# Reading a minibinder interface on an HSP90-like ATPase domain

How does a small protein grip a surface built mostly from β-strands, where greasy side chains lie among serines and acidic groups? Covering nonpolar atoms is generally favorable, but any polar group buried along with them needs a partner to replace the water it loses. That is the problem posed by our target, a histidine kinase/HSP90-like ATPase domain-containing protein from an Actinomycetes bacterium.

Target sequence: MDEIEILLLGDLTISVAAPASETLMLLIDMAHELGEISYLDPSAGLLEIVIEFVEEPTSSVLLSMQGRGNATTEVFCSVEPLSGGVSPPADAVARLLHRTLIHADSP

Starting minibinder, 66 residues: SRYRYVLNPLRFERDPKTGKLKPLSYDPRDLDRPIEPSEIPPEDIINVSEKGDRVYIVYRYLREVQ

Predicted structure:
């Protein structure tokens, strides 16, 4: 019975109803589903994922976390292409992350 | 309208010979150019993380929310 509420709060912010440490574990599982982790600093709450997209260039998705007390963590993202071209918009990436997190949290 | 602080994580590459940071990320408020570290008010820097020549700066800014 570990279903965690995961909400998309506007176009770039995901709210996770878990402490920062548990949220990071969820983000790592999500990152392995989407691509490769290229950087991780748990103490700074940073995670970078390299994602290969079908119609956009391979991009670096950089995530930061901020705990809101002991019960909630907010996750923020930025996106840039590794070598040129136009990445998906950050809000489209945030929606992808949100869907992936909900799937990974399902029993 | 309400405002709340949001975080924007940025990537920089440090030149090992000069120590200067080259931006790899764009400010979400100005996607046409990279942001320089000097443009970020020091009070808005939340975290700095470094590994090798890669430097990550997390800064805050106010965003209007609906």
């Amino acid at each position: 019975m570990d279903e965690i509420e995961i909400l998309l709060l506007g176009d770039l912010t995901i709210s996770v109803a878990a402490p920062a440490s548990e949220t990071l574990m969820l983000l790592i599982d999500m990152a392995h589903e989407l691509g490769e982790i290229s950087y991780l600093d748990p103490s700074a709450g940073l995670l970078e994922i390299v994602i290969e997209f079908v119609e956009e260039p391979t991009s670096s998705v950089l995530l930061s976390m901020q705990g809101r007390g002991n019960a909630t963590t907010e996750v923020f993202c930025s996106v840039e292409p590794l070598s040129g071209g136009v990445s998906p918009p950050a809000d489209a990436v945030a929606r992808l992350l949100h869907r992936t997190l909900i799937h990974a949290d399902s029993p | 309208s309400r405002y709340r602080y949001v975080l924007n994580p940025l990537r920089f590459e440090r030149d090992p010979k000069t120590g200067k940071l080259k931006p790899l990320s764009y400010d979400p408020r100005d996607l046409d150019r990279p942001i320089e570290p000097s443009e970020i008010p020091p009070e808005d820097i939340i975290n700095v993380s470094e590994k090798g020549d890669r430097v990550y700066i997390v800064y805050r800014y106010l965003r209007e929310v609906q």

Every structure and outcome here comes from a computer prediction of the interface, not from measurement. Each mutant is built on the current lead, the best design so far, and compared with it.

## Y56→H

Binder Y56, in strand 4, lies against target Y39, L46, E48 and L62 and hydrogen-bonds to E48. What happens if it becomes histidine?

The mutation is predicted to be tolerated, and the starting design remains the current lead. H56 loses the contacts with E48 but still meets the other residues, suggesting that the hydrogen bond is dispensable.

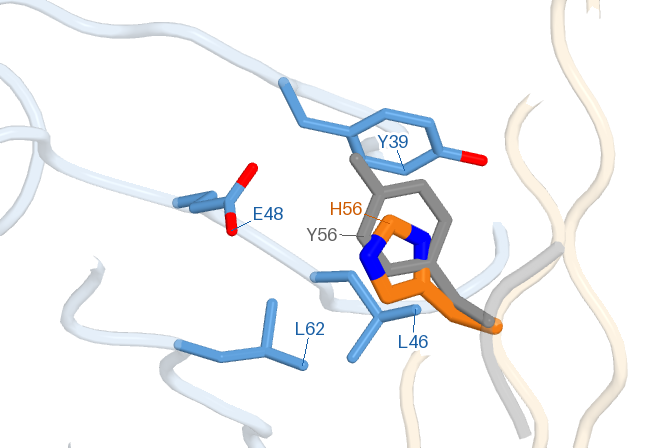
Y56→H, with the old side chain in gray, the new one in orange, and target Y39, L46, E48 and L62 in blue. Each close-up shows one of several predicted models, with close polar atoms joined by dashes; a bond that most other predictions lack is treated as absent in the text.

## K51→R

In strand 3, binder K51 rests on target Y39. Does it matter whether lysine or arginine supplies the positive charge?

The mutant ranks about level and is not kept. R51 stays on Y39 and adds a hydrogen bond to the backbone of target S38, which perhaps only replaces one made to water.

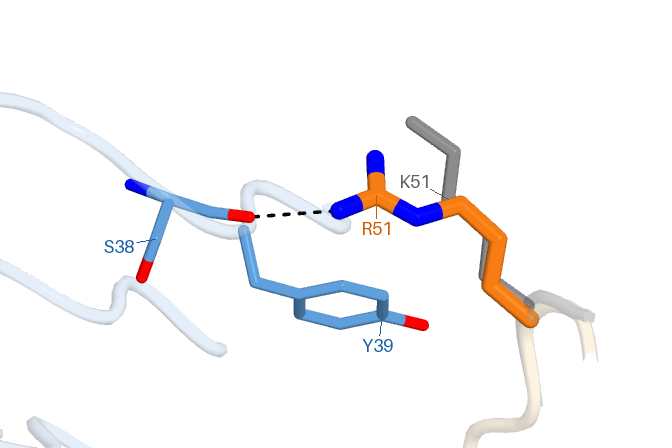
K51→R beside target S38 and Y39.

## P9→E

Binder P9, in strand 1, sits against target L62, S64 and S78, and its backbone hydrogen-bonds to S78. How does glutamate fare here?

It ranks lower, so proline stays. The mutant cannot be placed reliably on the target, leaving no contacts to interpret, though pressing a charge against L62 is plausibly costly.

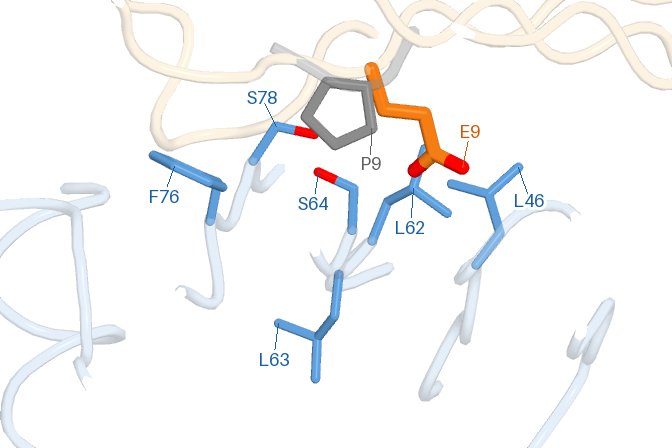
P9→E laid onto the earlier design's pose, with target L46, L62, L63, S64, F76 and S78.

## Y56→L

Return to binder Y56 and its patch of target Y39, L46, E48 and L62. What would you expect from leucine, which is hydrophobic but has no ring?

Leucine underperforms in silico and is set aside. No dependable binding arrangement emerges. Since histidine is tolerated, the position seems to favor a flat aromatic ring over hydrophobicity alone.

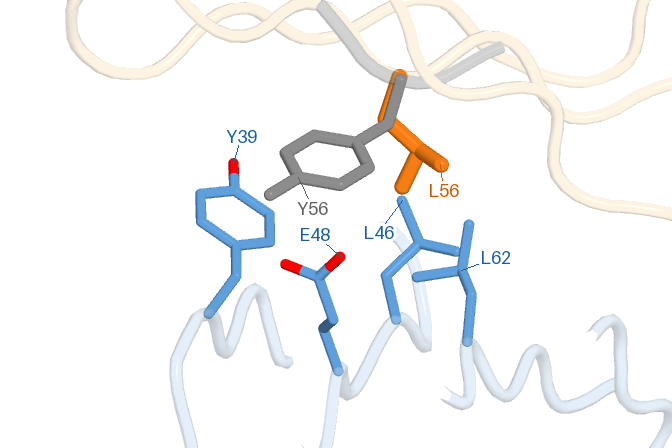
Y56→L superimposed on the earlier design's pose, with target Y39, L46, E48 and L62.

## L7→Y

Binder L7, in strand 1, touches target Q66 and F76. What does exchanging it for tyrosine do?

The mutation is predicted to be advantageous, and this mutant becomes the current lead. Y7 keeps those neighbors and gains a backbone hydrogen bond to target S64, while binder P9 now reaches target L63. A ring suits both an amide and another ring, and may seat the strand more closely.

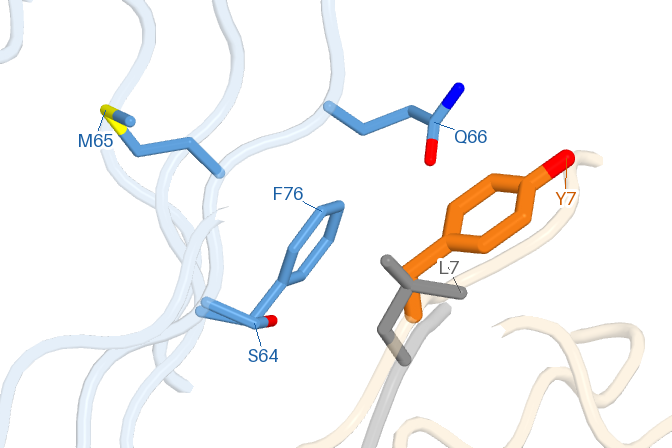
L7→Y among target S64, M65, Q66 and F76.

## R63→Y

In the current lead, binder R63 of strand 4 lies against target D11, forming a salt bridge and hydrogen-bonding to its backbone. What follows when tyrosine takes its place?

The ranking hardly moves, and R63 is retained. Y63 only grazes D11, so this ion pair apparently contributes little overall.

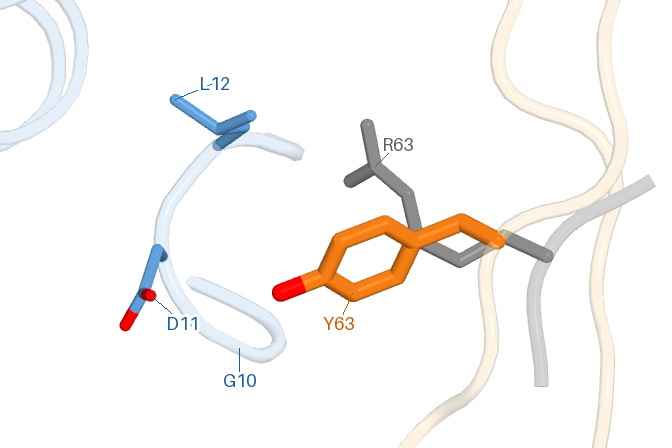
R63→Y near target G10, D11 and L12.

## R4→M

Binder R4, in strand 1, forms a salt bridge with target E74 but also sits near the positive charge of target R68. Which way does neutral methionine tip the balance?

Neither way: the mutation is predicted to be tolerated, and the current lead stands. M4 scarcely reaches E74, while binder P9 and R63 pick up contacts with target S78 and L12, respectively. Removing an attraction and a repulsion together may roughly cancel out.

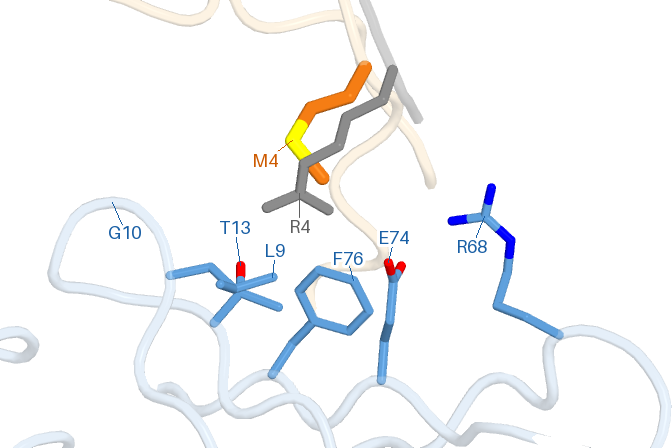
R4→M with target L9, G10, T13, R68, E74 and F76.

## Y7→I

Binder Y7 covers target Q66 and F76, with its backbone bonded to target S64. How does isoleucine compare?

It ranks far lower, and tyrosine stays. The prediction settles on no reliable complex. Isoleucine generally suits strands, but its short, β-branched side chain probably cannot reproduce the fit of the ring.

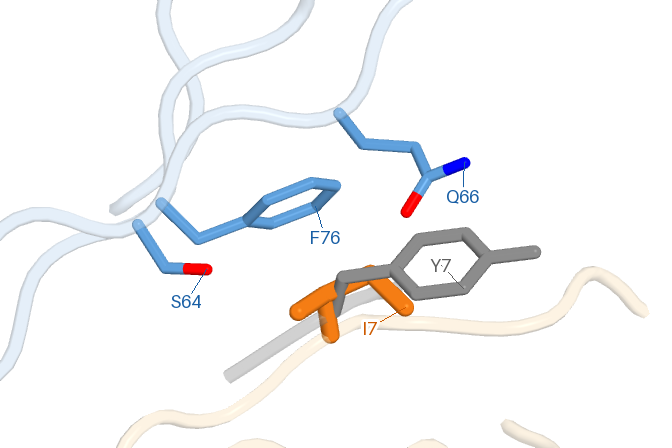
Y7→I beside target S64, Q66 and F76.

## P9→M

Binder P9 now nestles among target L62, L63, S64, F76 and C77, keeping its backbone bond to target S78. What does methionine, long and nonpolar, make of these surroundings?

The mutation is predicted to be severely damaging and is dropped. There is no trustworthy pose to inspect. Because glutamate also underperforms, proline's compact shape and restricted backbone may matter more than polarity alone.

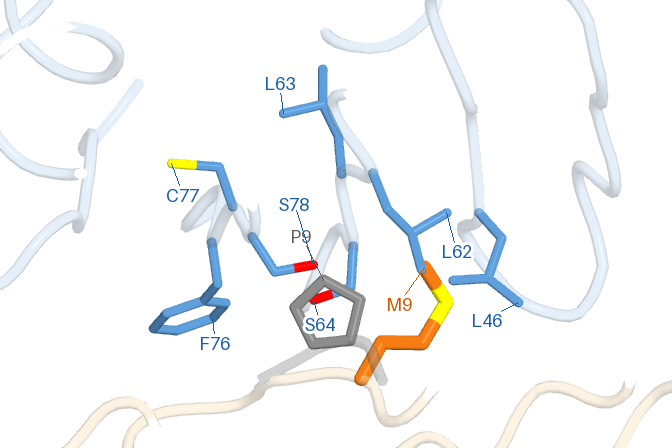
P9→M laid onto the earlier design's pose, with target L46, L62, L63, S64, F76, C77 and S78.

## R4→S

Binder R4 still pairs with target E74, close to target R68. Suppose we shorten it to serine?

The two designs rank about equally, so R4 remains. S4 has no persistent contact with the target, while binder S25 gains a hydrogen bond to target E80. As with methionine, the result suggests that this design depends little on R4.

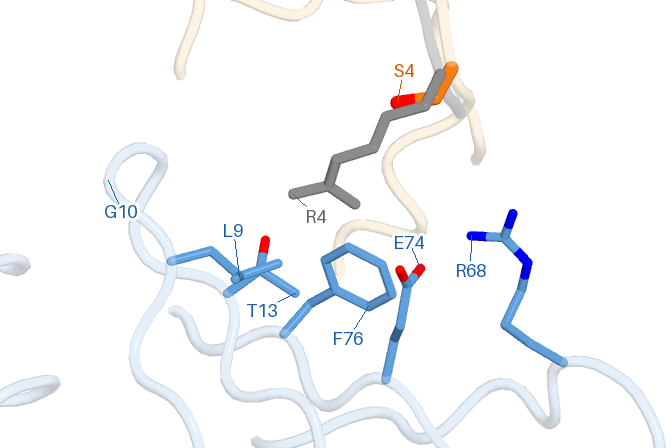
R4→S with target L9, G10, T13, R68, E74 and F76.

## L24→V

L24, in a binder loop, only brushes target E80. What is the effect of the smaller valine?

Valine is predicted to be neutral and is not adopted. V24 brushes E80 just as lightly, so there is probably little interaction to gain or lose in this arrangement.

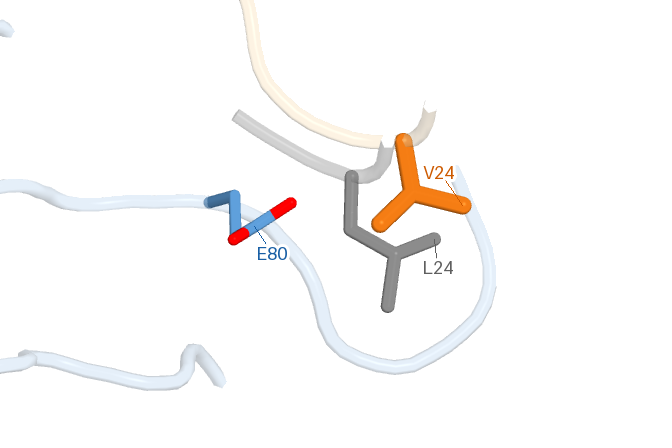
L24→V next to target E80.

## P9→T

Consider binder P9 again, surrounded by target L62, L63, S64, F76 and C77. How does threonine, much closer to proline in size, perform?

The mutant underperforms in silico, and P9 is kept. T9 touches target L46 and L62 but loses proline's other contacts, including the backbone bond to target S78. Binder V6 also leaves target F76, and binder R4 parts from target E74. Together with the glutamate and methionine results, this suggests that proline positions the whole strand.

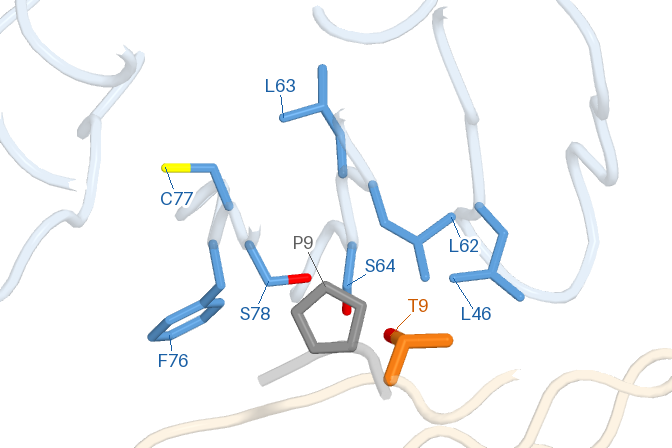
P9→T among target L46, L62, L63, S64, F76, C77 and S78.

## R11→T

Binder R11, in strand 1, forms a salt bridge with target E48, hydrogen-bonds to target S60 and leans on target E80. What happens when threonine replaces it?

The mutant ranks higher and becomes the current lead. T11 itself makes only glancing contact, but the binder's loop engages: L24 meets target E80, Y26 forms a backbone-to-backbone hydrogen bond with target V79, and P28 settles on target C77. Some contacts from binder P9, N47 and S49 disappear. A reasonable inference is that the long arginine, despite its own interactions, keeps the loop away from the target.

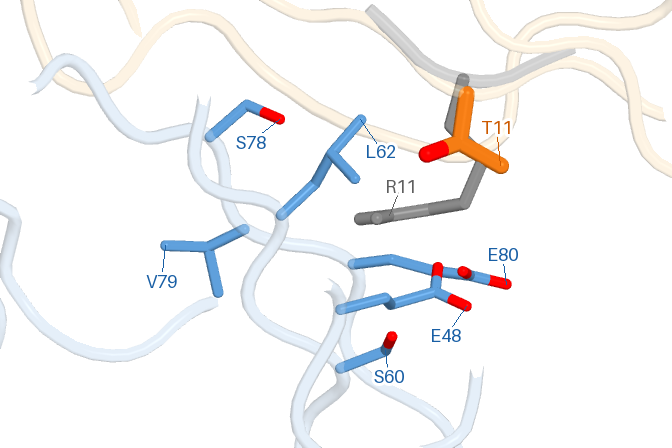
R11→T with target E48, S60, L62, S78, V79 and E80.

## Y26→K

Binder Y26 holds target V79 through a bond between their backbones. Does changing its side chain to lysine matter?

It does: the mutant ranks far lower and is discarded. K26 finds no lasting contact, binder P28 leaves target C77 and S78, and binder R29 loses a hydrogen bond to the backbone of target D11. Renewed contacts from binder N47 and S49 do not compensate. The tyrosine may help hold the loop in a shape that allows backbone pairing.

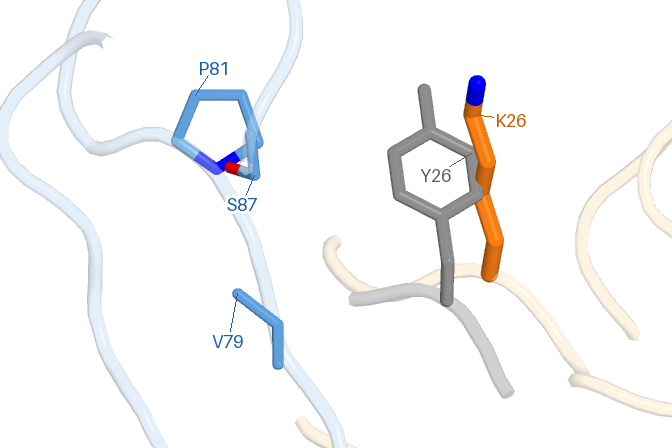
Y26→K near target V79, P81 and S87.

## L24→R

Binder L24 now rests against the acidic target E80. What would you predict for arginine here?

This mutation is predicted to be strongly damaging, so leucine stays. R24 does form a salt bridge with E80, and binder N47 and S49 gain contacts. However, binder Y26 loses its bond to target V79, and binder P28 lifts off target C77 and S78. The ion pair appears to come at the expense of the loop's fit.

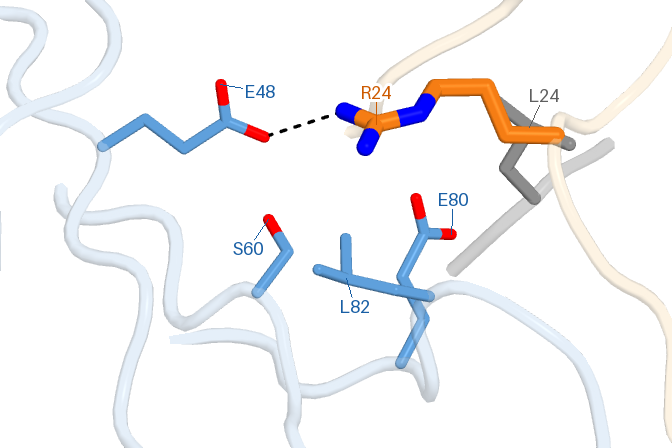
L24→R with target E48, S60, E80 and L82.

## R4→Y

In the current lead, binder R4 forms salt bridges with target D11 and E74 and hydrogen-bonds to target T13, still near target R68. How does tyrosine fare in its place?

It ranks lower and is not carried forward. Y4 touches and hydrogen-bonds to D11, but the salt bridges vanish and binder P28 slips from target S78. Methionine and serine are tolerated in an earlier design, so either the bulky ring fits poorly or R4 matters more now that it also reaches D11.

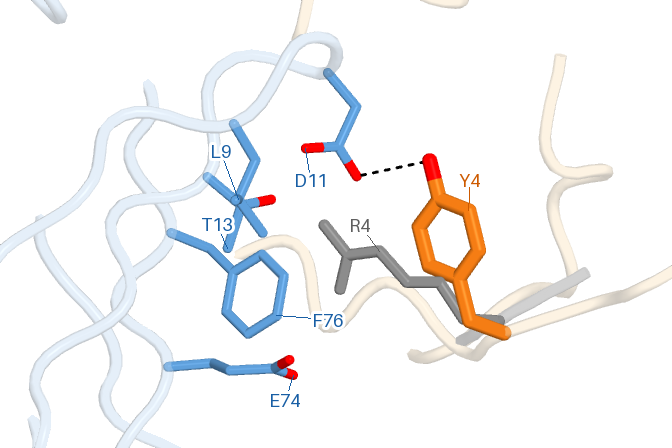
R4→Y among target L9, D11, T13, E74 and F76.

## N8→Q

Binder N8 lies in strand 1 without any consistent target contact. What difference does glutamine, longer by one methylene group, make?

The mutant outperforms the current lead in silico and takes its place. Q8 hydrogen-bonds to the backbone of target C77, although binder P28 loses contact with target S78. The extra length probably brings the amide within reach of a partner that asparagine misses.

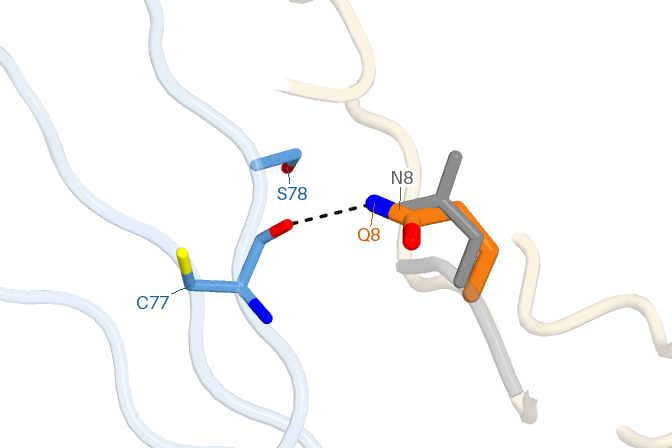
N8→Q beside target C77 and S78.

## Y26→K with Q8 in place

Binder Y26 now lies against target P81 and S87 as well as pairing with the backbone of target V79. How does lysine do in this setting?

It ranks lower, though the drop is less severe than before, and Y26 stays. K26 merely skims target S78 and V79. Binder S25 and P28 lose their packing on target E80 and C77, and binder R4 its salt bridge to target D11, while binder R63 gains a hydrogen bond to target T13. Again, the ring seems to support the surrounding loop.

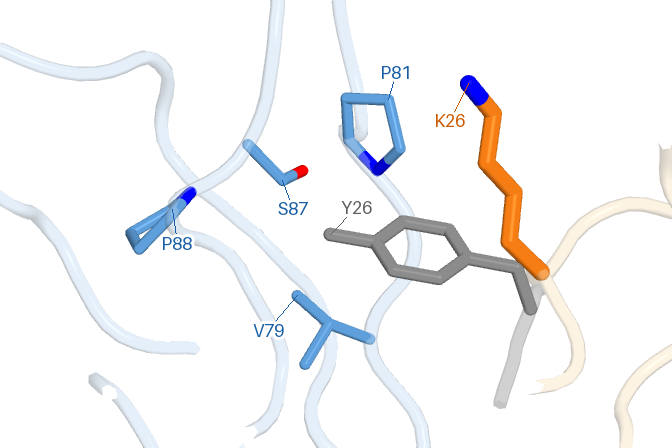
Y26→K with target V79, P81, S87 and P88.

## Y7→I with Q8 and T11 in place

Binder Y7 still contacts target Q66 and F76 and bonds through its backbone to target S64. With the loop now engaged, what does isoleucine do?

It underperforms in silico by a wide margin, and tyrosine is retained. I7 still touches Q66 and F76, but the bond to S64 is absent, as it is with the original leucine. This supports the idea that the ring helps position the backbone.

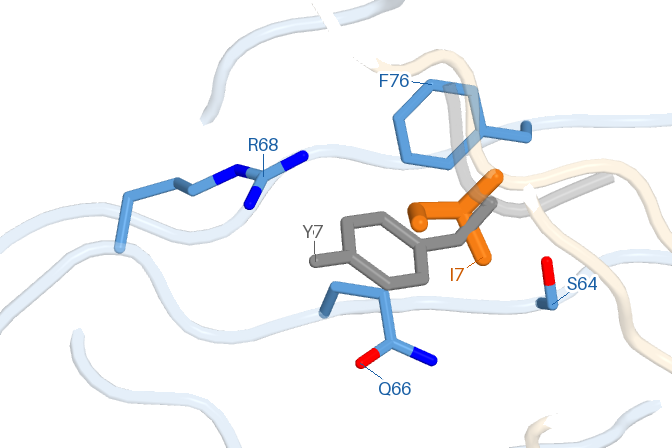
Y7→I beside target S64, Q66, R68 and F76.

## L7→Y, N8→Q and R11→T together

The best design carries L7→Y, N8→Q and R11→T. It ranks far higher than the starting design, and its interface is predicted with confidence.

Final sequence: SRYRYVYQPLTFERDPKTGKLKPLSYDPRDLDRPIEPSEIPPEDIINVSEKGDRVYIVYRYLREVQ

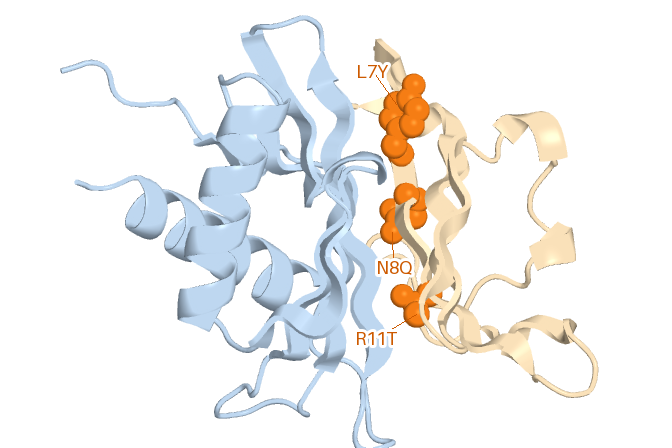
The whole final complex, with the target in pale blue, the binder in pale orange, and side chains that differ from the start as orange spheres.

So what does this target want from a binder? The predictions favor a closely fitted strand 1 across target L62, S64, Q66 and F76 through S78. On the binder, that means tyrosine at position 7, glutamine at 8 to reach the target backbone, and compact, rigid proline at 9. They also favor short threonine over arginine at binder position 11, apparently making room for the loop, where nonpolar L24, aromatic Y26 and P28 meet the target around C77 through P81. At binder position 56, a ring, either tyrosine or histidine, suits the patch around target Y39 and L62.

The binder substitutions they disfavor are isoleucine at 7, any tested replacement of P9, arginine at 24, lysine at 26, leucine at 56 and tyrosine at 4. Binder positions 51 and 63 look more forgiving, although each is probed with only one alternative. Despite the site's acidic residues, the predictions favor shape and backbone hydrogen bonding over salt bridges that disturb that fit.